The target is a Cyclic-phosphate processing Receiver domain-containing protein.

Target sequence: MNGLFLDDERNPEDVTWLTYPSGVEWTVVRTFRAFTQALLEATSGFDLISFDHDLMDFEASGREMTGYTCFKWVEDRCLDGLMVLPECLVHSKNGVGGKNIACHYDNLRRHLHGA

Starting antibody Fv: VH: QVQLVQSGAEVKKPGSSVKVSCKASGGLYSSRTIGWVRQAPGQGLEWVGSVDIDSGTTNYARKFQGRVTITADKSSNIAYMELTSLRFEDTAVYYCAREARGFPYYEYDPRGGILVVWGQGTTVTVSS VL: QSALTQPPSASGSPGQSVTISCTGTYNDVDLLNYVSWYQQHAGKVPKLMIFEVSQRPSGVPDRFSGSKSGNTASLTVSGLQAEDEADYYCSSYEPSTKTVVFGGGTKLTVL

Here is the predicted structure of the unmutated complex.
Amino acid sequence: MNGLFLDDERNPEDVTWLTYPSGVEWTVVRTFRAFTQALLEATSGFDLISFDHDLMDFEASGREMTGYTCFKWVEDRCLDGLMVLPECLVHSKNGVGGKNIACHYDNLRRHLHGA
Amino acid sequence: QVQLVQSGAEVKKPGSSVKVSCKASGGLYSSRTIGWVRQAPGQGLEWVGSVDIDSGTTNYARKFQGRVTITADKSSNIAYMELTSLRFEDTAVYYCAREARGFPYYEYDPRGGILVVWGQGTTVTVSS
Amino acid sequence: QSALTQPPSASGSPGQSVTISCTGTYNDVDLLNYVSWYQQHAGKVPKLMIFEVSQRPSGVPDRFSGSKSGNTASLTVSGLQAEDEADYYCSSYEPSTKTVVFGGGTKLTVL
């Protein structure tokens, strides 16, 4: 099982408040750009993505790139038929940001099954 | 689930104009850039232009500048392509297509022109 | 006409691999970074097969692959099947003008 772990500081083993499936081969990415690159380069794709929200990832303009930005990138590609929706988990300790990701994931998953 | 439904076939005389419509319908979708591509009988695909439904921003292939006007109605989610001063060589099937979301996830996003959903095509015949 | 040149035809037998080229004619466009490939069966609408040089949409078999080298992008169809018989078009996107160009198309015949 291939997993993608998005966090600017942590590794998967640092997440003690979630239970991940056993035997996940994690790829760790720390920025929006690394996140999108990993998804574009993965020949078999990822079965699982675990999202942080706060990445401390800013463009030159000052625009903040977050775990929500990363999820929206995945959502857009799924809606366009350009990728299959992986299982998405949220390990963020940011309550609002984490909830936004989780809610959007549930809505997208239901939409794709209902389609 | 997103569908693009185009207006019906048209027969036009040389020198006249044609306006083809393209309505996005279906479940969860967002307004997007709609591209227009034509195909003359037995010929290849030829890009005409595009419109961003939200902003109204258009881009045209150089060949069609001055003769084509592409517009959108955001409230109805319909894009239109109008081609004027019709010639016999404008006889073609005209497709609309929805571009993939490419704008912008970072300051420079090179994604554009990726046509992910295609309408059924509208046959335009220019005949005297 | 098109700034992208494709061979007008290609052919192969079932199970073989066939490669279709798409060559740019303008250096300042750098067309190969934004190449997409479309399949069109006779009488049907085009279908996106490859985008961003080498990426496959959901539902496109992995026997379709894309690559680039120099000023040439390539579509490779491996394990050729009868249903692969179709016209194939490359396209590119110019970010500075936000315009698209198509290649002239290649008719793939499965022998």

All structures and effects on binding described here are computed predictions, and none is a laboratory measurement.

What does VH p.Arg101Tyr do in CDR-H3 (numbering each chain sequentially)?

Result: Computed binding goes down, so the starting design remains the template. VH Arg101 packs against target Asp76, forms a salt bridge with it and makes a backbone hydrogen bond to target Asp80, though it also lies near the positive target Lys72. The mutant cannot be placed reliably, but losing the salt bridge is a plausible cost.

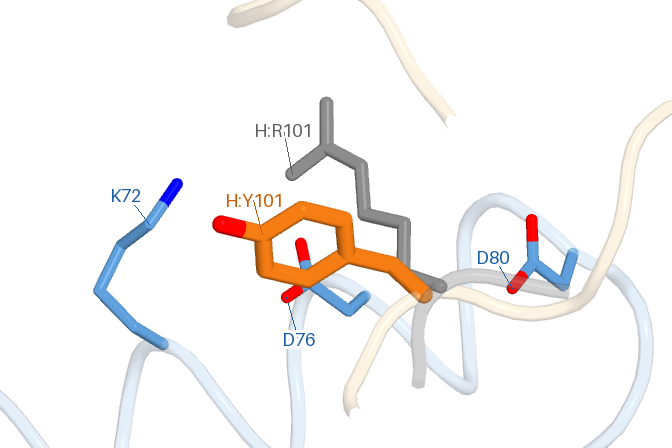
VH p.Arg101Tyr, with the old side chain in gray, the new one in orange, and target Lys72, Asp76 and Asp80 in blue. Only one of the repeated predictions is pictured each time, with dashes for its possible hydrogen bonds; the text counts only contacts that most of the models share.

How does VL p.Gln55Thr fare in CDR-L2?

Result: The mutant ranks worse. VL Gln55 rests against target Leu40 and hydrogen-bonds to its backbone. The shorter, branched threonine may be unable to do the same, although its placement is uncertain.

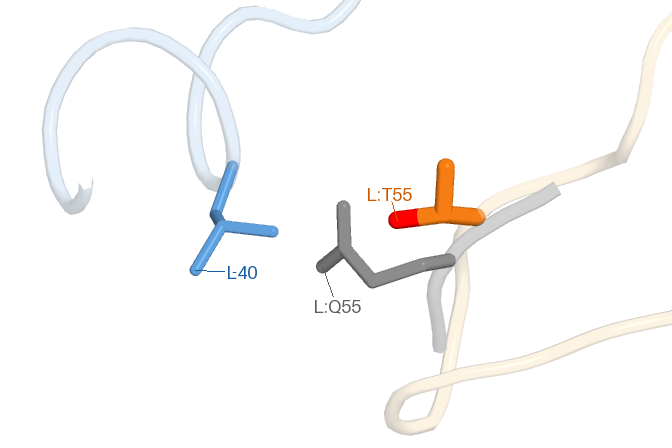
VL p.Gln55Thr beside target Leu40.

What follows from VH p.Thr58Ala in CDR-H2?

Result: Computed binding is about the same, and the template stays. Neither residue makes a steady contact with the target.

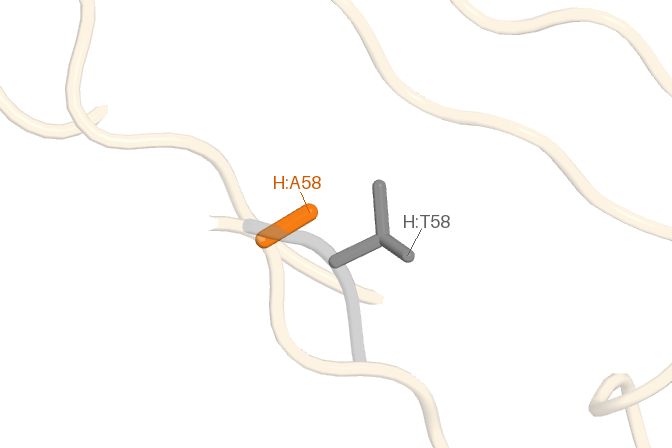
VH p.Thr58Ala, with no target residue close enough to draw.

What happens with VH p.Arg101Glu?

Result: The edit is predicted to destabilize the complex. No dependable pose emerges, but it puts a negative charge where arginine faces target Asp76 and Asp80. Like tyrosine, glutamate gives up the positive charge that probably suits this acidic patch.

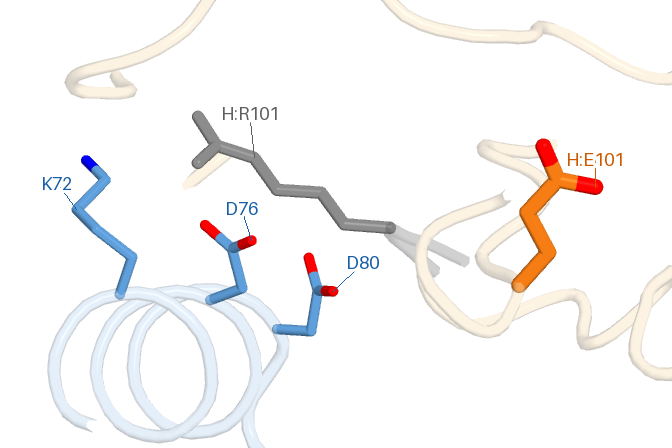
VH p.Arg101Glu laid onto the template's pose, with target Lys72, Asp76 and Asp80.

What is the effect of VL p.Gln55Asn?

Result: The modelled interaction gets weaker. Asparagine keeps the amide but is one carbon shorter, so it may fall short of the backbone of target Leu40. The mutant's pose is too uncertain to confirm this.

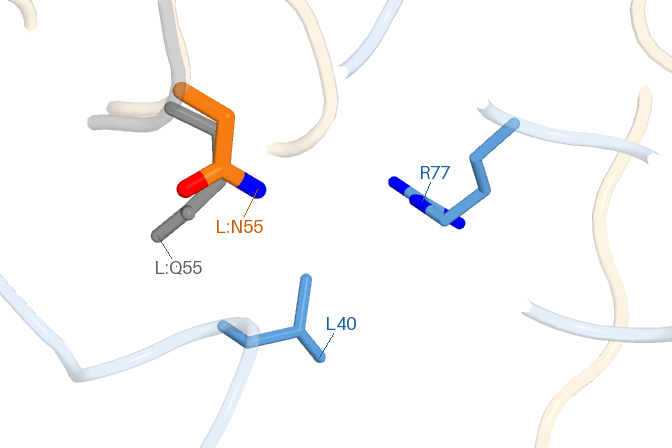
VL p.Gln55Asn with target Leu40 and Arg77.

How does CDR-L2 respond to VL p.Ser58Gly?

Result: This mutant is inferior by the score. VL Ser58 hydrogen-bonds to the backbone of target Gly81 and Met83. Glycine has no hydroxyl and adds flexibility, which may loosen the hold on that target loop, though no clear pose shows it.

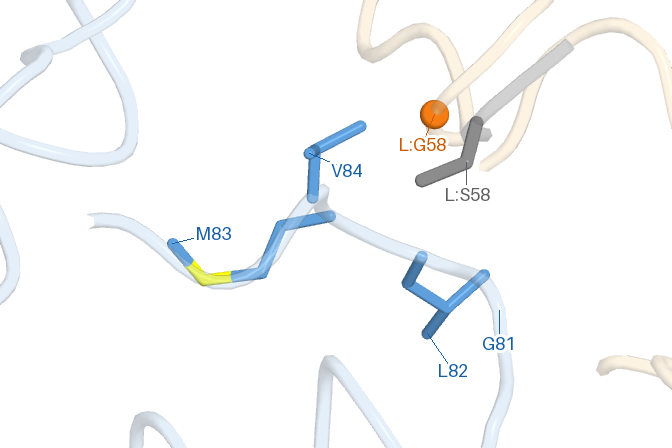
VL p.Ser58Gly with target Gly81, Leu82, Met83 and Val84.

What does the framework edit VL p.Phe51Lys do?

Result: Computed binding goes down sharply. VL Phe51 lies against target Leu82, a hydrophobic pairing that a flexible, charged lysine is unlikely to reproduce. The prediction settles on no reliable arrangement.

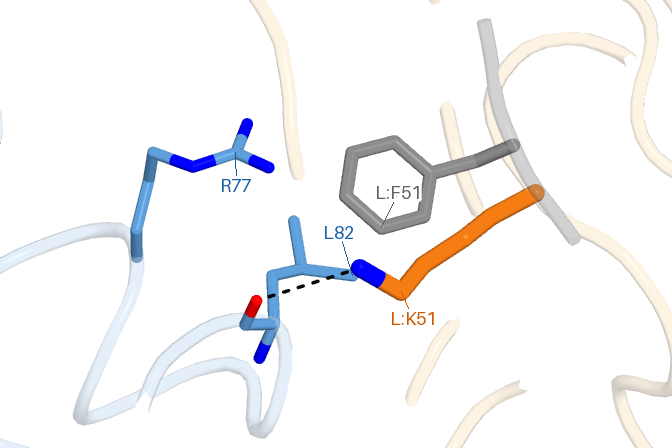
VL p.Phe51Lys with target Arg77 and Leu82.

Where does VH p.Tyr105Thr in CDR-H3 rank?

Result: It ranks worse than the template. VH Tyr105 nestles against target Phe32 and Trp73, and threonine is probably too small to cover that aromatic surface. Its own contacts remain uncertain.

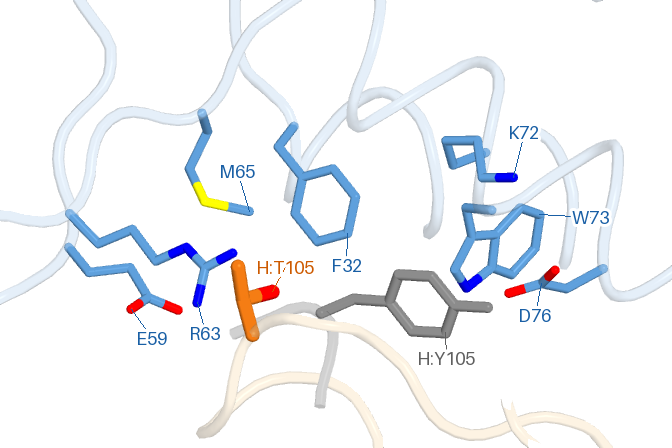
VH p.Tyr105Thr amid target residues including Phe32, Met65 and Trp73.

What comes of VL p.Phe51Glu?

Result: The modelled interaction gets weaker, with no trustworthy pose. Since both charges do worse than phenylalanine, the likely common cause is lost hydrophobic packing on target Leu82.

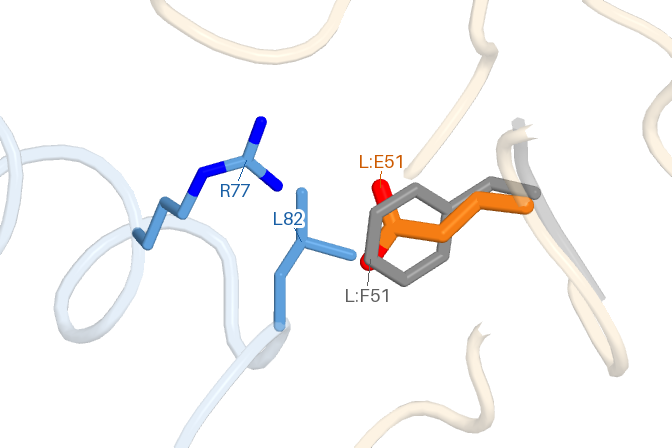
VL p.Phe51Glu laid onto the template's pose, with target Arg77 and Leu82.

How does VL p.Gln55Gly fare?

Result: Computed binding goes up, and this mutant becomes the template. Glycine gives up the hydrogen bond to target Leu40 and only grazes that residue, but the pose shifts. VL Phe51 and VL Glu52 now pack against target Leu40, and VH Tyr29 against target His111. VH Arg111 no longer sits close to the like-charged target Arg77, while VH Val116 loses its contact with target Asp80.

Removing the side chain may let its neighbours close in on the target. Threonine and asparagine, by contrast, may disturb the glutamine contact without clearing enough room.

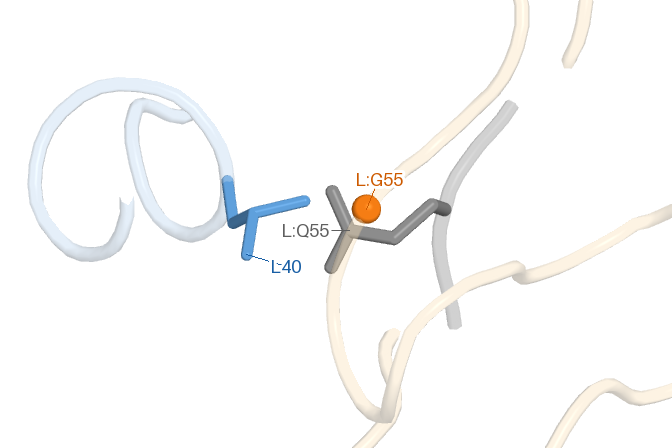
VL p.Gln55Gly beside target Leu40.

What happens with VH p.Tyr106Gly in CDR-H3?

Result: The edit is predicted to stabilize the complex and is carried forward. In the template's shifted pose, VH Tyr106 leans on target Glu59, whereas glycine just brushes target Glu59 and Arg63. Packing is also lost between VH Arg101 and target Asp76, and between VH Phe103 and target Phe32 and Trp73. These losses do not explain the gain, though glycine might let the loop adopt a less strained shape.

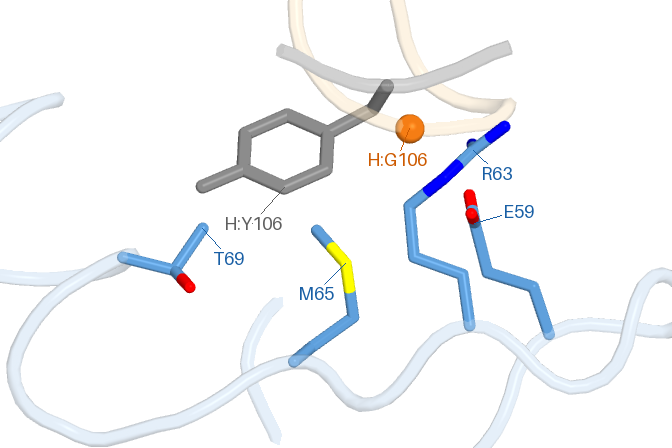
VH p.Tyr106Gly with target Glu59, Arg63, Met65 and Thr69.

What does VH p.Arg32Tyr do in CDR-H1?

Result: The ranking is essentially unchanged, and the edit is not kept. VH Arg32 forms a salt bridge with target Asp80 in the starting design but has no steady partner in the current template. Tyrosine finds none either, although VH Arg101 regains its packing against target Asp76.

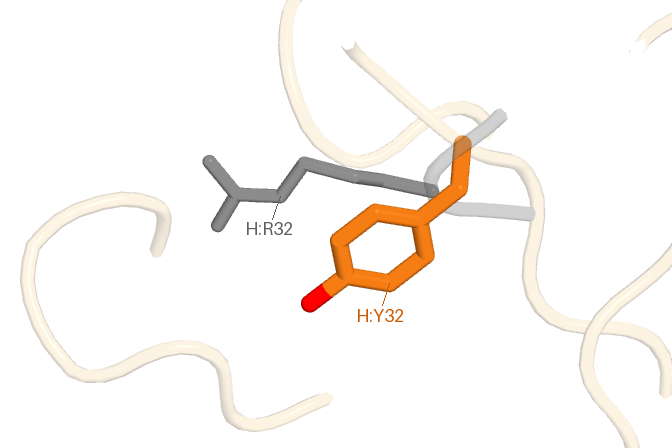
VH p.Arg32Tyr, with no target residue near enough to show.

What is the effect of VL p.Ser58Pro?

Result: The mutant is superior by the score and becomes the template. By this stage VL Ser58 has lost its hydrogen bonds and only skims the target loop, whereas proline packs against target Leu82, Met83 and Val84. VH Ile114 also gains contact with target Leu82 as VL Pro57 eases away from it. A rigid, nonpolar ring seems to suit this hydrophobic stretch, offering surface that glycine, tried on the starting design, lacks.

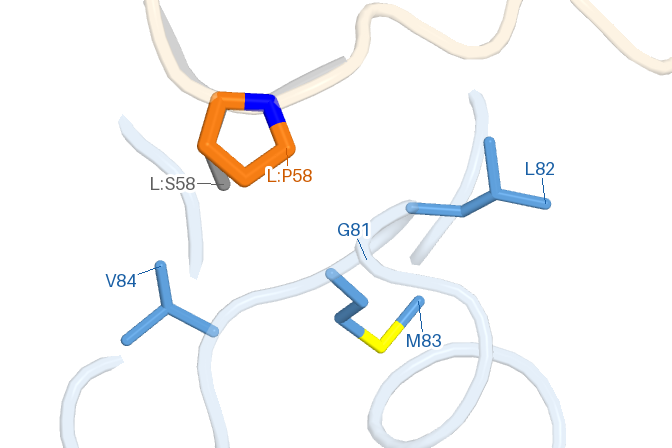
VL p.Ser58Pro with target Gly81, Leu82, Met83 and Val84.

How does the neighbouring edit VL p.Pro57Gln fare?

Result: The modelled interaction gets much weaker. VL Pro57 makes only light contact with target Gly81 and Leu82, and glutamine adds a hydrogen bond to the backbone of that glycine. Elsewhere, however, VH Leu28 loses target Leu112, VH Pro104 loses target Arg63, and VH Tyr108 loses target Arg33. Proline may matter mainly for shaping CDR-L2 and thus for how the whole Fv sits.

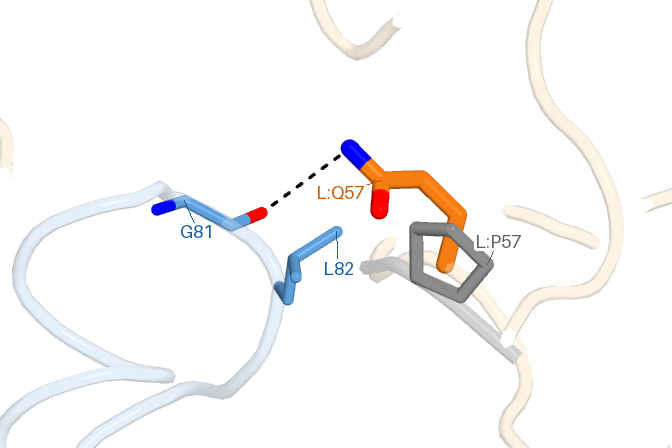
VL p.Pro57Gln with target Gly81 and Leu82.

What follows from VH p.Pro104Asp in CDR-H3?

Result: Computed binding holds about level, and the template stays. The backbone hydrogen bond to target Arg63 disappears, and aspartate hardly reaches that residue, forming no salt bridge. Renewed packing of VL Pro57 against target Leu82 may compensate.

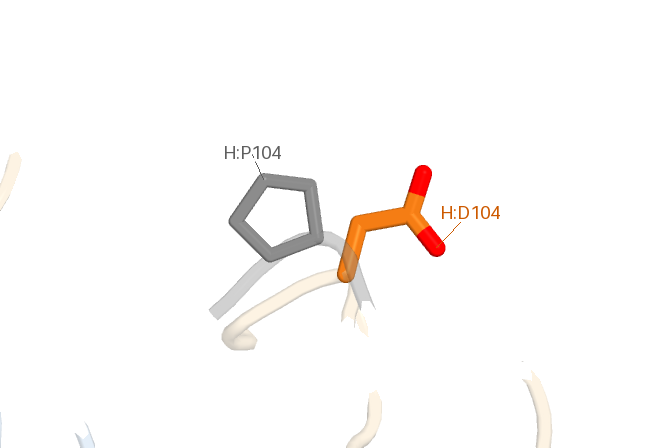
VH p.Pro104Asp, shown without target residues.

What does VH p.Arg111Lys do in CDR-H3?

Result: The mutant ranks about the same and is not adopted. In this template, VH Arg111 lies against target Arg77 despite their like charges, while lysine has no steady contact, so lost packing and relieved repulsion may cancel. VL Pro57 gains target Leu82, but VH Pro104 loses target Arg63 and VH Tyr105 loses target Thr69.

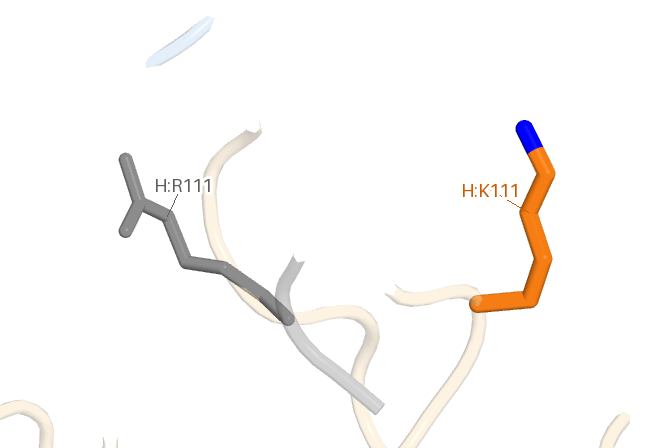
VH p.Arg111Lys, with the template laid onto the mutant's pose and no target residue close enough to draw.

What comes of VH p.Arg111Ala?

Result: The modelled interaction is about as strong as before, so the template is retained. Alanine also gives up the contact with target Arg77, suggesting that arginine brings little net benefit here. VL Pro57 gains target Leu82, while VH Leu28 loses target Leu112 and VH Pro104 loses target Arg63. Both losses also accompany VL p.Pro57Gln, so they are unlikely to explain that mutant's steep drop by themselves.

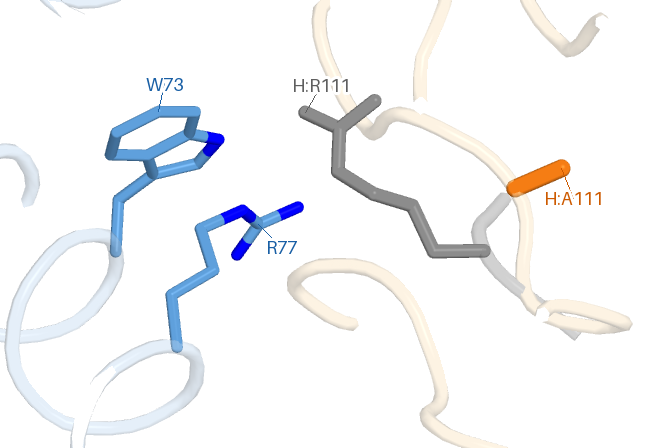
VH p.Arg111Ala with target Trp73 and Arg77.

The best design overall combines VH p.Tyr106Gly with VL p.Gln55Gly/p.Ser58Pro. It ranks far better than the starting design, and its interface is predicted with confidence.

Final sequence: VH: QVQLVQSGAEVKKPGSSVKVSCKASGGLYSSRTIGWVRQAPGQGLEWVGSVDIDSGTTNYARKFQGRVTITADKSSNIAYMELTSLRFEDTAVYYCAREARGFPYGEYDPRGGILVVWGQGTTVTVSS VL: QSALTQPPSASGSPGQSVTISCTGTYNDVDLLNYVSWYQQHAGKVPKLMIFEVSGRPPGVPDRFSGSKSGNTASLTVSGLQAEDEADYYCSSYEPSTKTVVFGGGTKLTVL

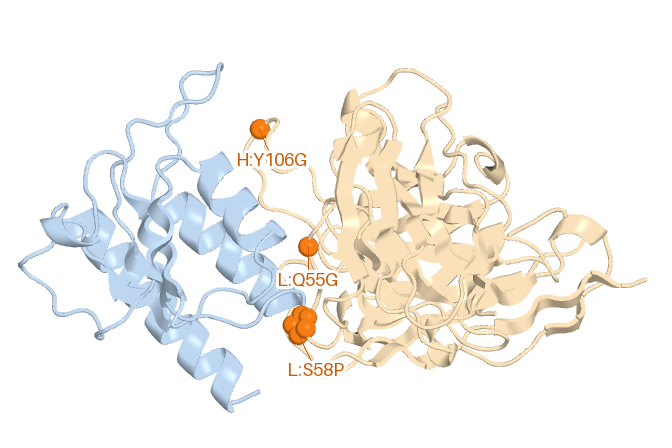
The whole final complex, with the target in pale blue, the binder in pale orange and the side chains that differ from the start as orange spheres.

The predictions favor a binder that covers the target's hydrophobic patch around Leu82 with nonpolar side chains. VL Phe51 spans target Leu40 and Leu82, VL Pro58 lies along target Leu82 to Val84, and VH Ile114 and Val116 also meet target Leu82. Further packing comes from VH Leu28 around target Leu79 and His111, and from the CDR-H3 aromatics: VH Phe103 on target Thr69 and Lys72, VH Tyr105 on target Met65 and Thr69, and VH Tyr108 on target Arg33.

They also favor complementary polar partners. Target Asp80 takes a salt bridge from VH Arg98 and hydrogen bonds from VH Ser30, while target Arg77 pairs with VH Asp109 and VL Glu52, although no mutant tests these binder positions directly.

Among the residues tried, the predictions prefer glycine at VL 55 and VH 106 and proline at VL 57 and 58, and are indifferent to the edits at VH 32, 58, 104 and 111. They disfavor a charge at VL 51, threonine or asparagine at VL 55, glutamine at VL 57, glycine at VL 58 and, at least in the starting pose, tyrosine or glutamate at VH 101 and threonine at VH 105. On this target, they appear to reward close hydrophobic fit and suitable loop shape more than any single hydrogen bond.